Biochemist: The target is the ribosomal silencing factor RsfS from Actinomycetota.

Target sequence: MAATPEALTQARQAAAAADDKLATDIVAIDVSEHLALTDVFVIASAPTDRQVQAIVSGVEKKMHEVGVKPLRREGEREGHWVLLDFGDIVVHVMQAEDRMFYQLERLWKDCPRVPLEGLGAATSPGADEPEGEGEVGV

Starting minibinder: DLSREERLELIVEFLRRFKQRSRERGYRVPWISDPALRHAYYYFMALGFDPEEIKEIIEEVLNQ

Folding the sequences together gives this model.
């Protein structure tokens, strides 16, 4: 079975929230052929525990705004790798060091990737873009 | 694309990485809720193992 449209929508919303908080290396993996309860894993990285926590908070806020509550949180105390289980999707926010160390994408390398088009790219979307951004920092 | 045997090798290697990181950070298992252990559970469930089998396998690998 492929991931449901609802799970794909949630995965893209979570990935966008992570990107808004400057997460890097954001990927989404369709694991629905192997897991009965979860359709998509979203994996994102940050360099520090503070940035991991900021991403986690941003993801939870976005998911709450669309009516989805986490079923489970793990690793939040240490901030090296935080797992947010929303049921249809699971979000992994990892310090980049831990992501490189564990290489968990290898475990799922034969699963399809979910396209995350427009993530932090398509249009420096002026919607939430601070008015001060207009110039690319110069 | 991956055989069952290759998947088992990957997850055992993953658990050995978890064991190494746990020693470095002073974690004590199995009572610590941990994303790596949760992820290993997902992977073993995808391979068709029972939850009780998964606990035993993980404990065996971590005690080596």
């Amino acid at each position: 079975m492929a991931a449901t449209p609802e799970a794909l929508t949630q995965a893209r919303q979570a990935a966008a929230a992570a990107d808004d908080k400057l997460a890097t290396d954001i990927v989404a993996i369709d694991v629905s052929e192997h897991l009965a309860l979860t359709d998509v894993f979203v994996i994102a990285s940050a360099p520090t525990d503070r940035q991991v926590q900021a991403i986690v908070s941003g993801v939870e806020k976005k998911m709450h705004e669309v009516g989805v509550k986490p079923l489970r949180r793990e690793g939040e105390r240490e901030g090296h790798w935080v797992l947010l289980d929303f049921g249809d999707i699971v979000v992994h926010v990892m310090q980049a060091e831990d992501r490189m160390f564990y290489q968990l994408e290898r475990l799922w390398k034969d699963c399809p990737r979910v396209p995350l088009e427009g993530l932090g790219a398509a249009t420096s979307p002026g919607a939430d873009e601070p008015e001060g951004e207009g110039e690319v920092g110069v | 694309d991956l055989s069952r045997e290759e998947r088992l090798e990957l997850i055992v290697e993953f658990l050995r990485r978890f064991k190494q990181r746990s020693r470095e950070r002073g974690y004590r298992v199995p009572w610590i809720s941990d994303p790596a252990l949760r992820h290993a559970y997902y992977y073993f469930m995808a391979l068709g193992f029972d939850p009780e089998e998964i606990k035993e396998i993980i404990e065996e690998v971590l005690n080596q």

Every structure and outcome here comes from comparing computed models, and none is measured. What happens with the binder mutations Asp1 to Met and Tyr27 to Glu?

Structural biologist: Predicted affinity is about the same, so the parent sequence stays. Either residue at position 1 only grazes target Asp110. In a binder loop, Tyr27 rests against target Glu78, and Glu27 puts a like charge there, with little net effect.

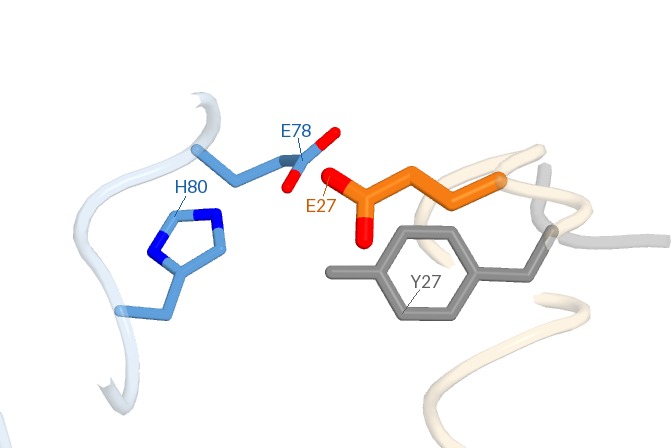
Tyr27 to Glu near target Glu78 and His80, with the old side chain gray, the new one orange and target residues blue. Only one of the repeated predictions is pictured each time, with dashes for its possible hydrogen bonds; a bond that most other predictions lack is treated as absent in the text.

Biochemist: What about Arg25 to Tyr, Tyr27 to Glu and His39 to Phe?

Structural biologist: This mutant is predicted to bind about as well and isn't kept. Position 25 loses its salt bridge to target Asp98. In the binder's second helix, Phe39 lacks histidine's hydrogen bond to target Trp108 but still lies against Phe41, Trp81, Leu104 and Trp108, suggesting that this hydrophobic patch accepts either ring.

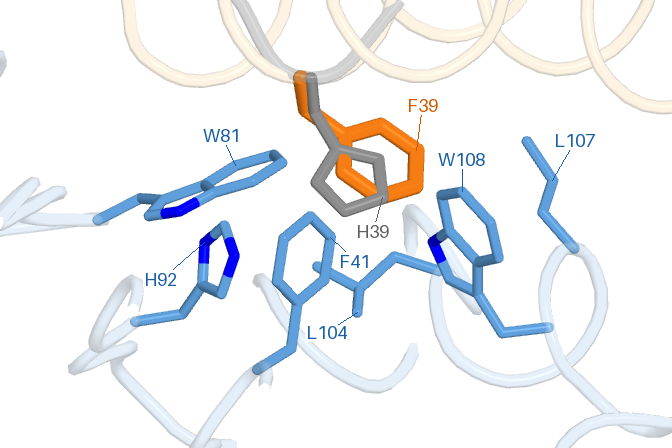
His39 to Phe among target Phe41, Trp81, His92, Leu104, Leu107 and Trp108.

Biochemist: And Pro35 to Val, Ala36 to Leu and Tyr43 to Phe?

Structural biologist: Predicted affinity is far lower, with no reliable binding pose. In the parent sequence, Pro35 and Ala36 nestle against target Trp81, where larger side chains may not fit. Phe43 also lacks the hydroxyl for tyrosine's hydrogen bond to the target's Leu107 backbone.

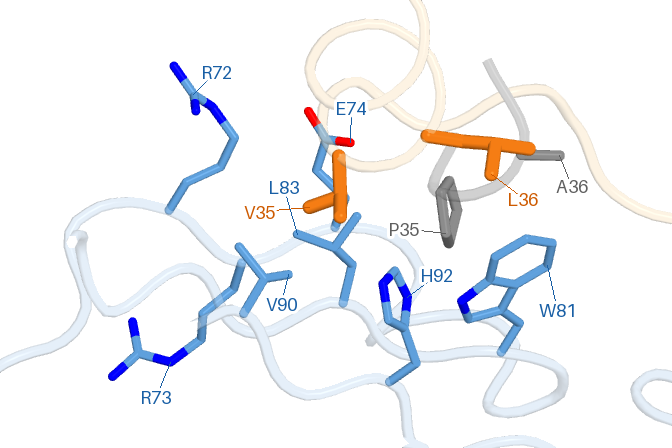
Pro35 to Val and Ala36 to Leu, overlaid on the parent's pose near target Glu74, Trp81 and Leu83.

Biochemist: How about Arg25 to Trp with Ala36 to Glu?

Structural biologist: The pair is predicted to impair binding severely, leaving the binder's placement uncertain. Tryptophan cannot keep the salt bridge to target Asp98, and glutamate would plausibly bury a charge against target Trp81 and Tyr102.

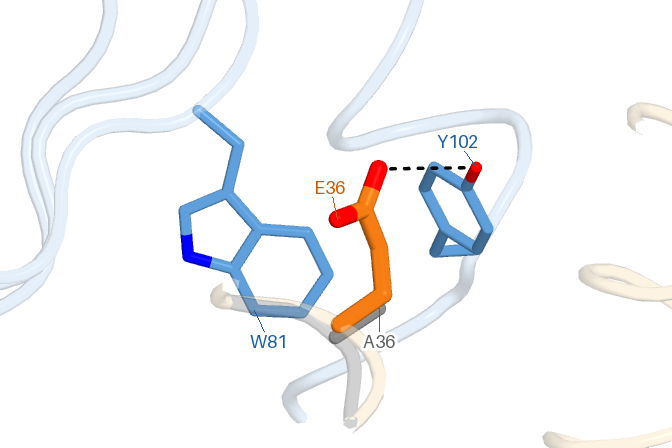
Ala36 to Glu beside target Trp81 and Tyr102.

Biochemist: What do Phe14 to Val, Pro35 to Asp and Ala36 to Ser do?

Structural biologist: The mutant is predicted to bind far more weakly and has no dependable pose. Phe14, on the binder's first helix, covers target Trp81, Tyr102 and Leu107. Shrinking it while making positions 35 and 36 polar probably leaves that nonpolar surface poorly matched.

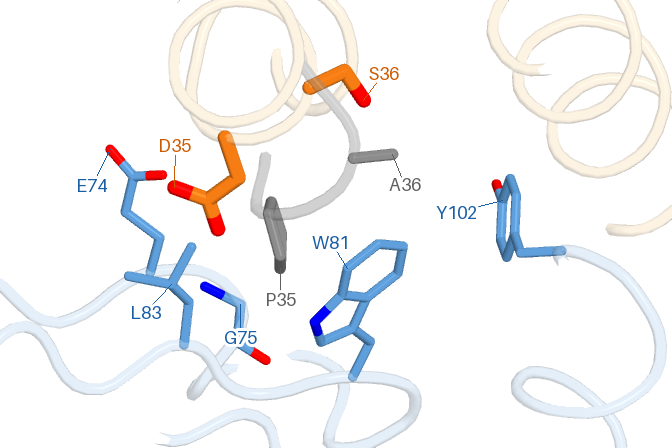
Pro35 to Asp and Ala36 to Ser, overlaid on the parent's pose near target Glu74, Trp81 and Tyr102.

Biochemist: And Pro35 to Val, Ala36 to Ser and Ala46 to Ser?

Structural biologist: Predicted affinity is much lower, and the pose is unresolved. Binder Ala46 normally meets target His34 and Trp108, so both serines would put hydroxyls against aromatic rings. That, or losing the proline, could be responsible.

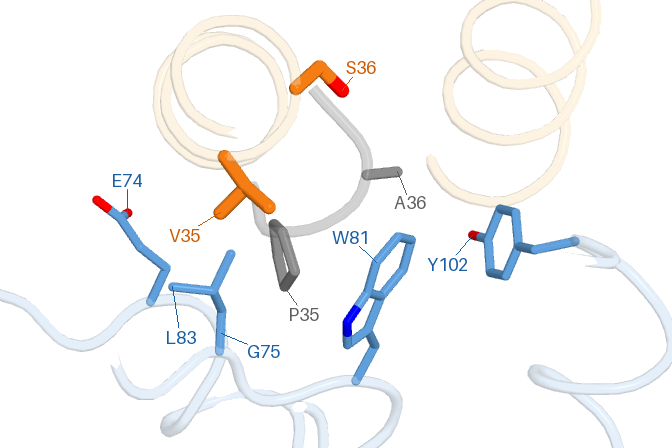
Pro35 to Val and Ala36 to Ser near target Glu74, Gly75, Trp81, Leu83 and Tyr102.

Biochemist: What about Tyr27 to Glu with Ala36 to Pro?

Structural biologist: This mutant is predicted to bind better and becomes the parent sequence. Glu27 only brushes target Glu78, while Pro36 keeps alanine's contacts with target Trp81 and Tyr102. The contacts don't explain the gain. Proline may steady the start of the second helix, though neither mutation appears alone.

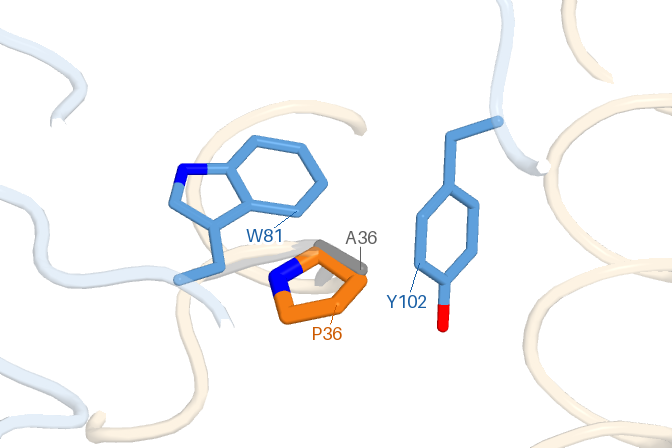
Ala36 to Pro beside target Trp81 and Tyr102.

Biochemist: How do Asp34 to Glu, Arg38 to His and Ala46 to His fare?

Structural biologist: They are predicted to impair binding greatly, and no trustworthy pose emerges. Binder Arg38 forms a salt bridge with target Glu74 that the shorter, mostly neutral histidine is unlikely to keep. His46 may also crowd target His34, Leu35 and Trp108.

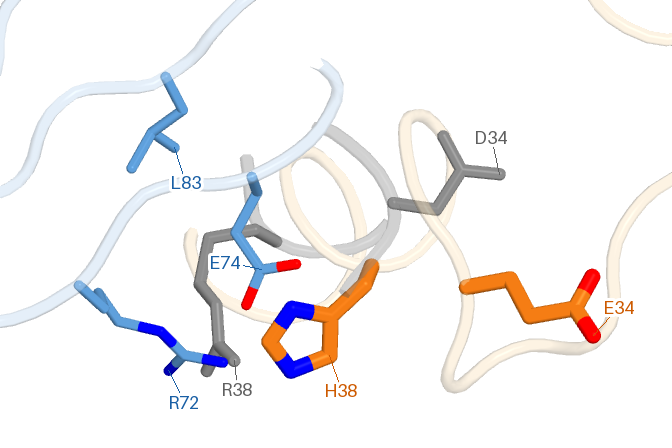
Arg38 to His and Asp34 to Glu near target Arg72, Glu74 and Leu83.

Biochemist: And Arg21 to Phe, Glu27 to Asp and His39 to Arg?

Structural biologist: That mutant is predicted to bind far worse, without a settled pose. Phe21 cannot reproduce arginine's salt bridge to target Asp98, and Arg39 would bring a charge among target Trp81, Leu104, Leu107 and Trp108, probably an unfavorable setting.

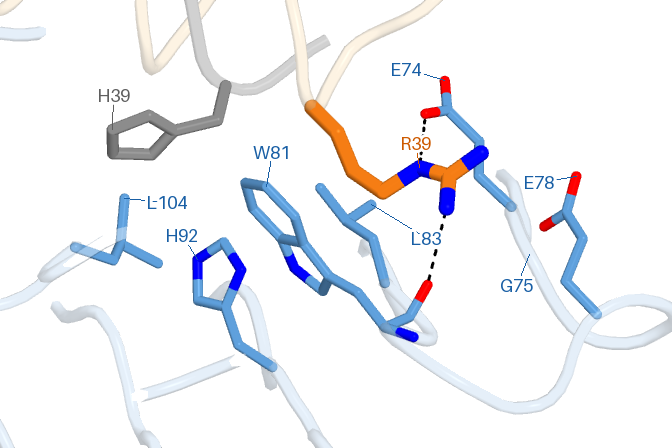
His39 to Arg near target Glu74, Trp81, Leu83, His92 and Leu104.

Biochemist: What happens with Arg17 to Lys and Pro35 to Leu?

Structural biologist: Predicted affinity is far lower. Lys17 retains the hydrogen bonds to target Gln103 and the Phe101 backbone. Leu35 still meets target Glu74, Trp81 and Leu83 but trades Gly75 for Val82. Such small shifts hardly explain the drop, although proline's compact, rigid ring may matter.

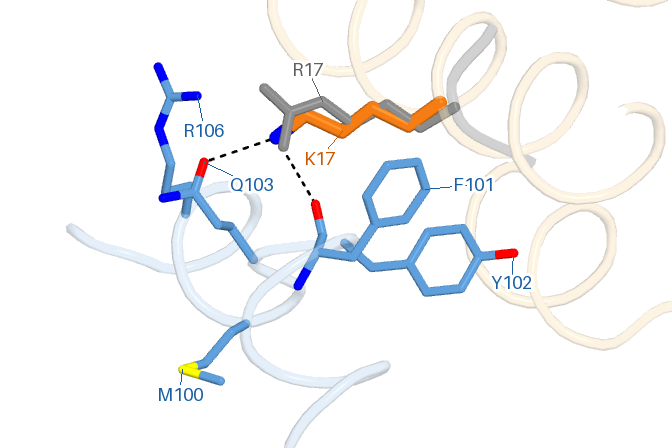
Arg17 to Lys near target Phe101, Tyr102, Gln103 and Arg106.

Biochemist: How about Leu10 to Trp, Glu27 to Thr and Pro36 to Tyr?

Structural biologist: The mutant is predicted to bind much more weakly and cannot be placed reliably. Binder Leu10 lies against target Arg106 and Leu107, and binder Pro36 against target Trp81 and Tyr102. Either site may lack room for a large ring.

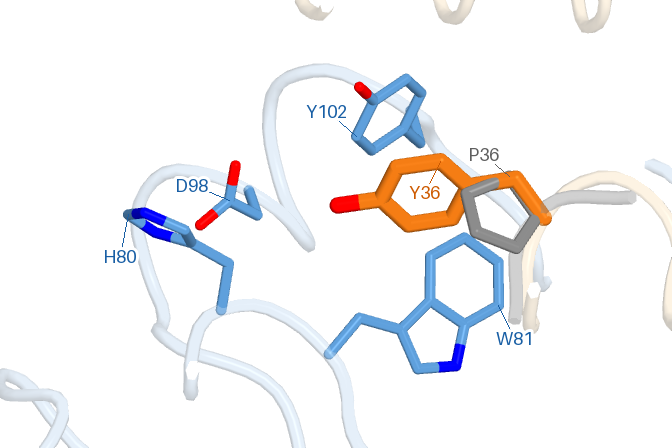
Pro36 to Tyr near target His80, Trp81, Asp98 and Tyr102.

Biochemist: And Leu10 to Phe with Glu27 to Gln?

Structural biologist: Predicted affinity is again far lower, with an uncertain pose. Glu27 hardly contacts the target, so a poor fit of Phe10 against target Arg106 and Leu107 is plausible, but the two effects aren't separated.

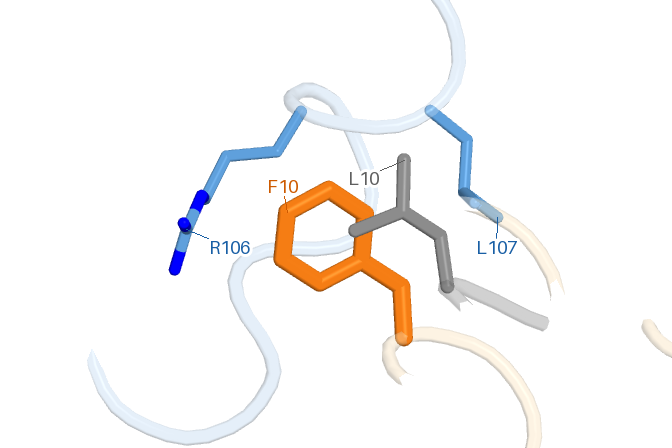
Leu10 to Phe beside target Arg106 and Leu107.

Biochemist: What do Leu2 to Met, Arg17 to Lys and Phe18 to Tyr do?

Structural biologist: They are predicted to improve binding, and all three join the parent sequence. Met2 keeps the contact with target Lys109 and the backbone hydrogen bond to Asp110. Binder Lys17 preserves arginine's hydrogen bonds, and Tyr18 touches target Tyr102 more lightly than phenylalanine does. No contact accounts for the gain, but tolerance of Lys17 here suggests that Leu35 drives the earlier loss.

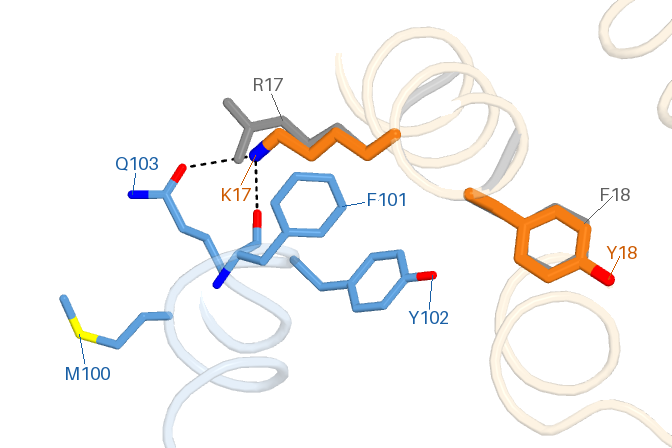
Arg17 to Lys and Phe18 to Tyr near target Phe101, Tyr102 and Gln103.

Biochemist: What about Glu13 to Gln, Arg21 to Asn and Glu27 to Tyr?

Structural biologist: This mutant is predicted to bind worse. Positions 13 and 21 lose their salt bridges to target Arg106 and Asp98, and position 27 loses the hydrogen bond it now makes to target His80. Asn21 gains one to target Tyr102, apparently too little to compensate.

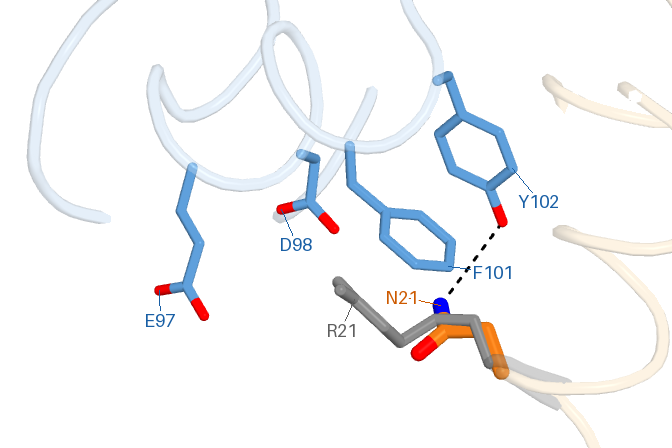
Arg21 to Asn near target Glu97, Asp98, Phe101 and Tyr102.

Biochemist: And Arg7 to Glu, Arg21 to Glu and Ile32 to Met?

Structural biologist: Predicted affinity is much lower. Glu7 loses the salt bridge to target Asp110, and Glu21 faces target Asp98 with a like charge. Position 32 skims target Glu74 either way, so the charge reversals are the likelier cause.

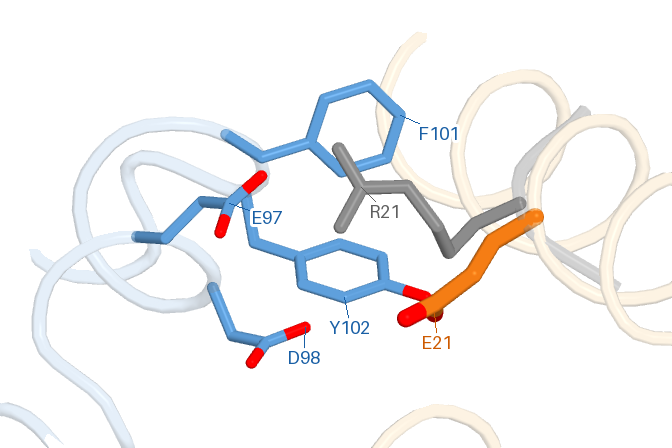
Arg21 to Glu near target Glu97, Asp98, Phe101 and Tyr102.

Biochemist: How do Ser33 to Gly and Ile54 to Ala fare?

Structural biologist: The mutant is predicted to bind more weakly. Loop position 33 only grazes target Glu74 and Gly75, and position 54, in the third helix, has no lasting target contact before or after. Yet binder His39 loses its packing against target Trp108, perhaps because the binder's fold loosens.

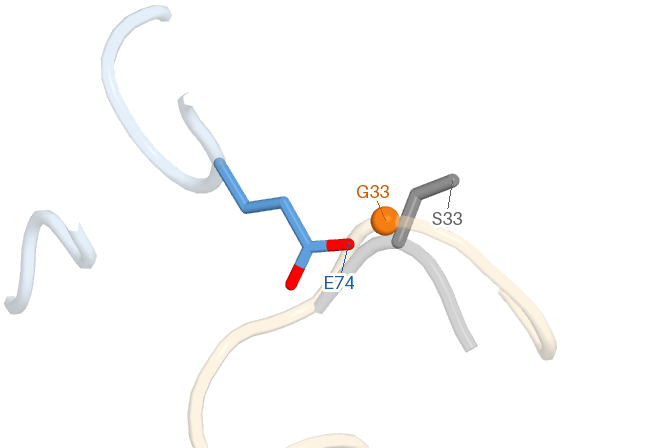
Ser33 to Gly beside target Glu74.

Biochemist: Which sequence comes out best overall?

Structural biologist: The one carrying Leu2 to Met, Arg17 to Lys, Phe18 to Tyr, Tyr27 to Glu and Ala36 to Pro. It is predicted to bind far more tightly than the starting design, with a confidently modelled interface.

Final minibinder: DMSREERLELIVEFLRKYKQRSRERGERVPWISDPPLRHAYYYFMALGFDPEEIKEIIEEVLNQ

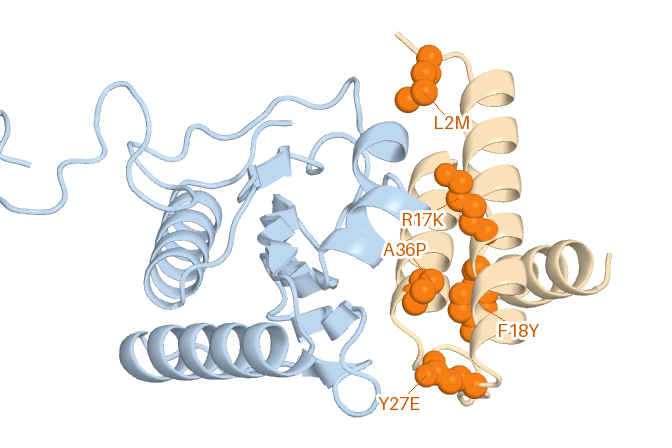
The final complex, with the target pale blue, the binder pale orange and side chains that differ from the start as orange spheres.

Biochemist: So what does this target want from a binder?

Structural biologist: The predictions favor nonpolar and aromatic cover for target Trp81, Tyr102, Leu107 and Trp108. On the binder, that means Phe14, Tyr43, a ring at 39, compact prolines at 35 and 36, a small alanine at 46 and leucine at 10. Binder Tyr42 extends the patch to target Phe41 and hydrogen bonds to Asp85.

Around that center, they favor complementary charges: binder Arg7 with target Asp110, Glu13 with target Arg106, Arg21 with target Asp98 and Arg38 with target Glu74. Lysine or arginine at 17 supplies hydrogen bonds.

Because the mutations come in groups, each preference is an inference. With that caution, the predictions argue against bulky rings at 10, 36 or 46, replacing Pro35, putting charge into the aromatic patch, reversing the surrounding charges, and changes that may loosen the binder's own fold.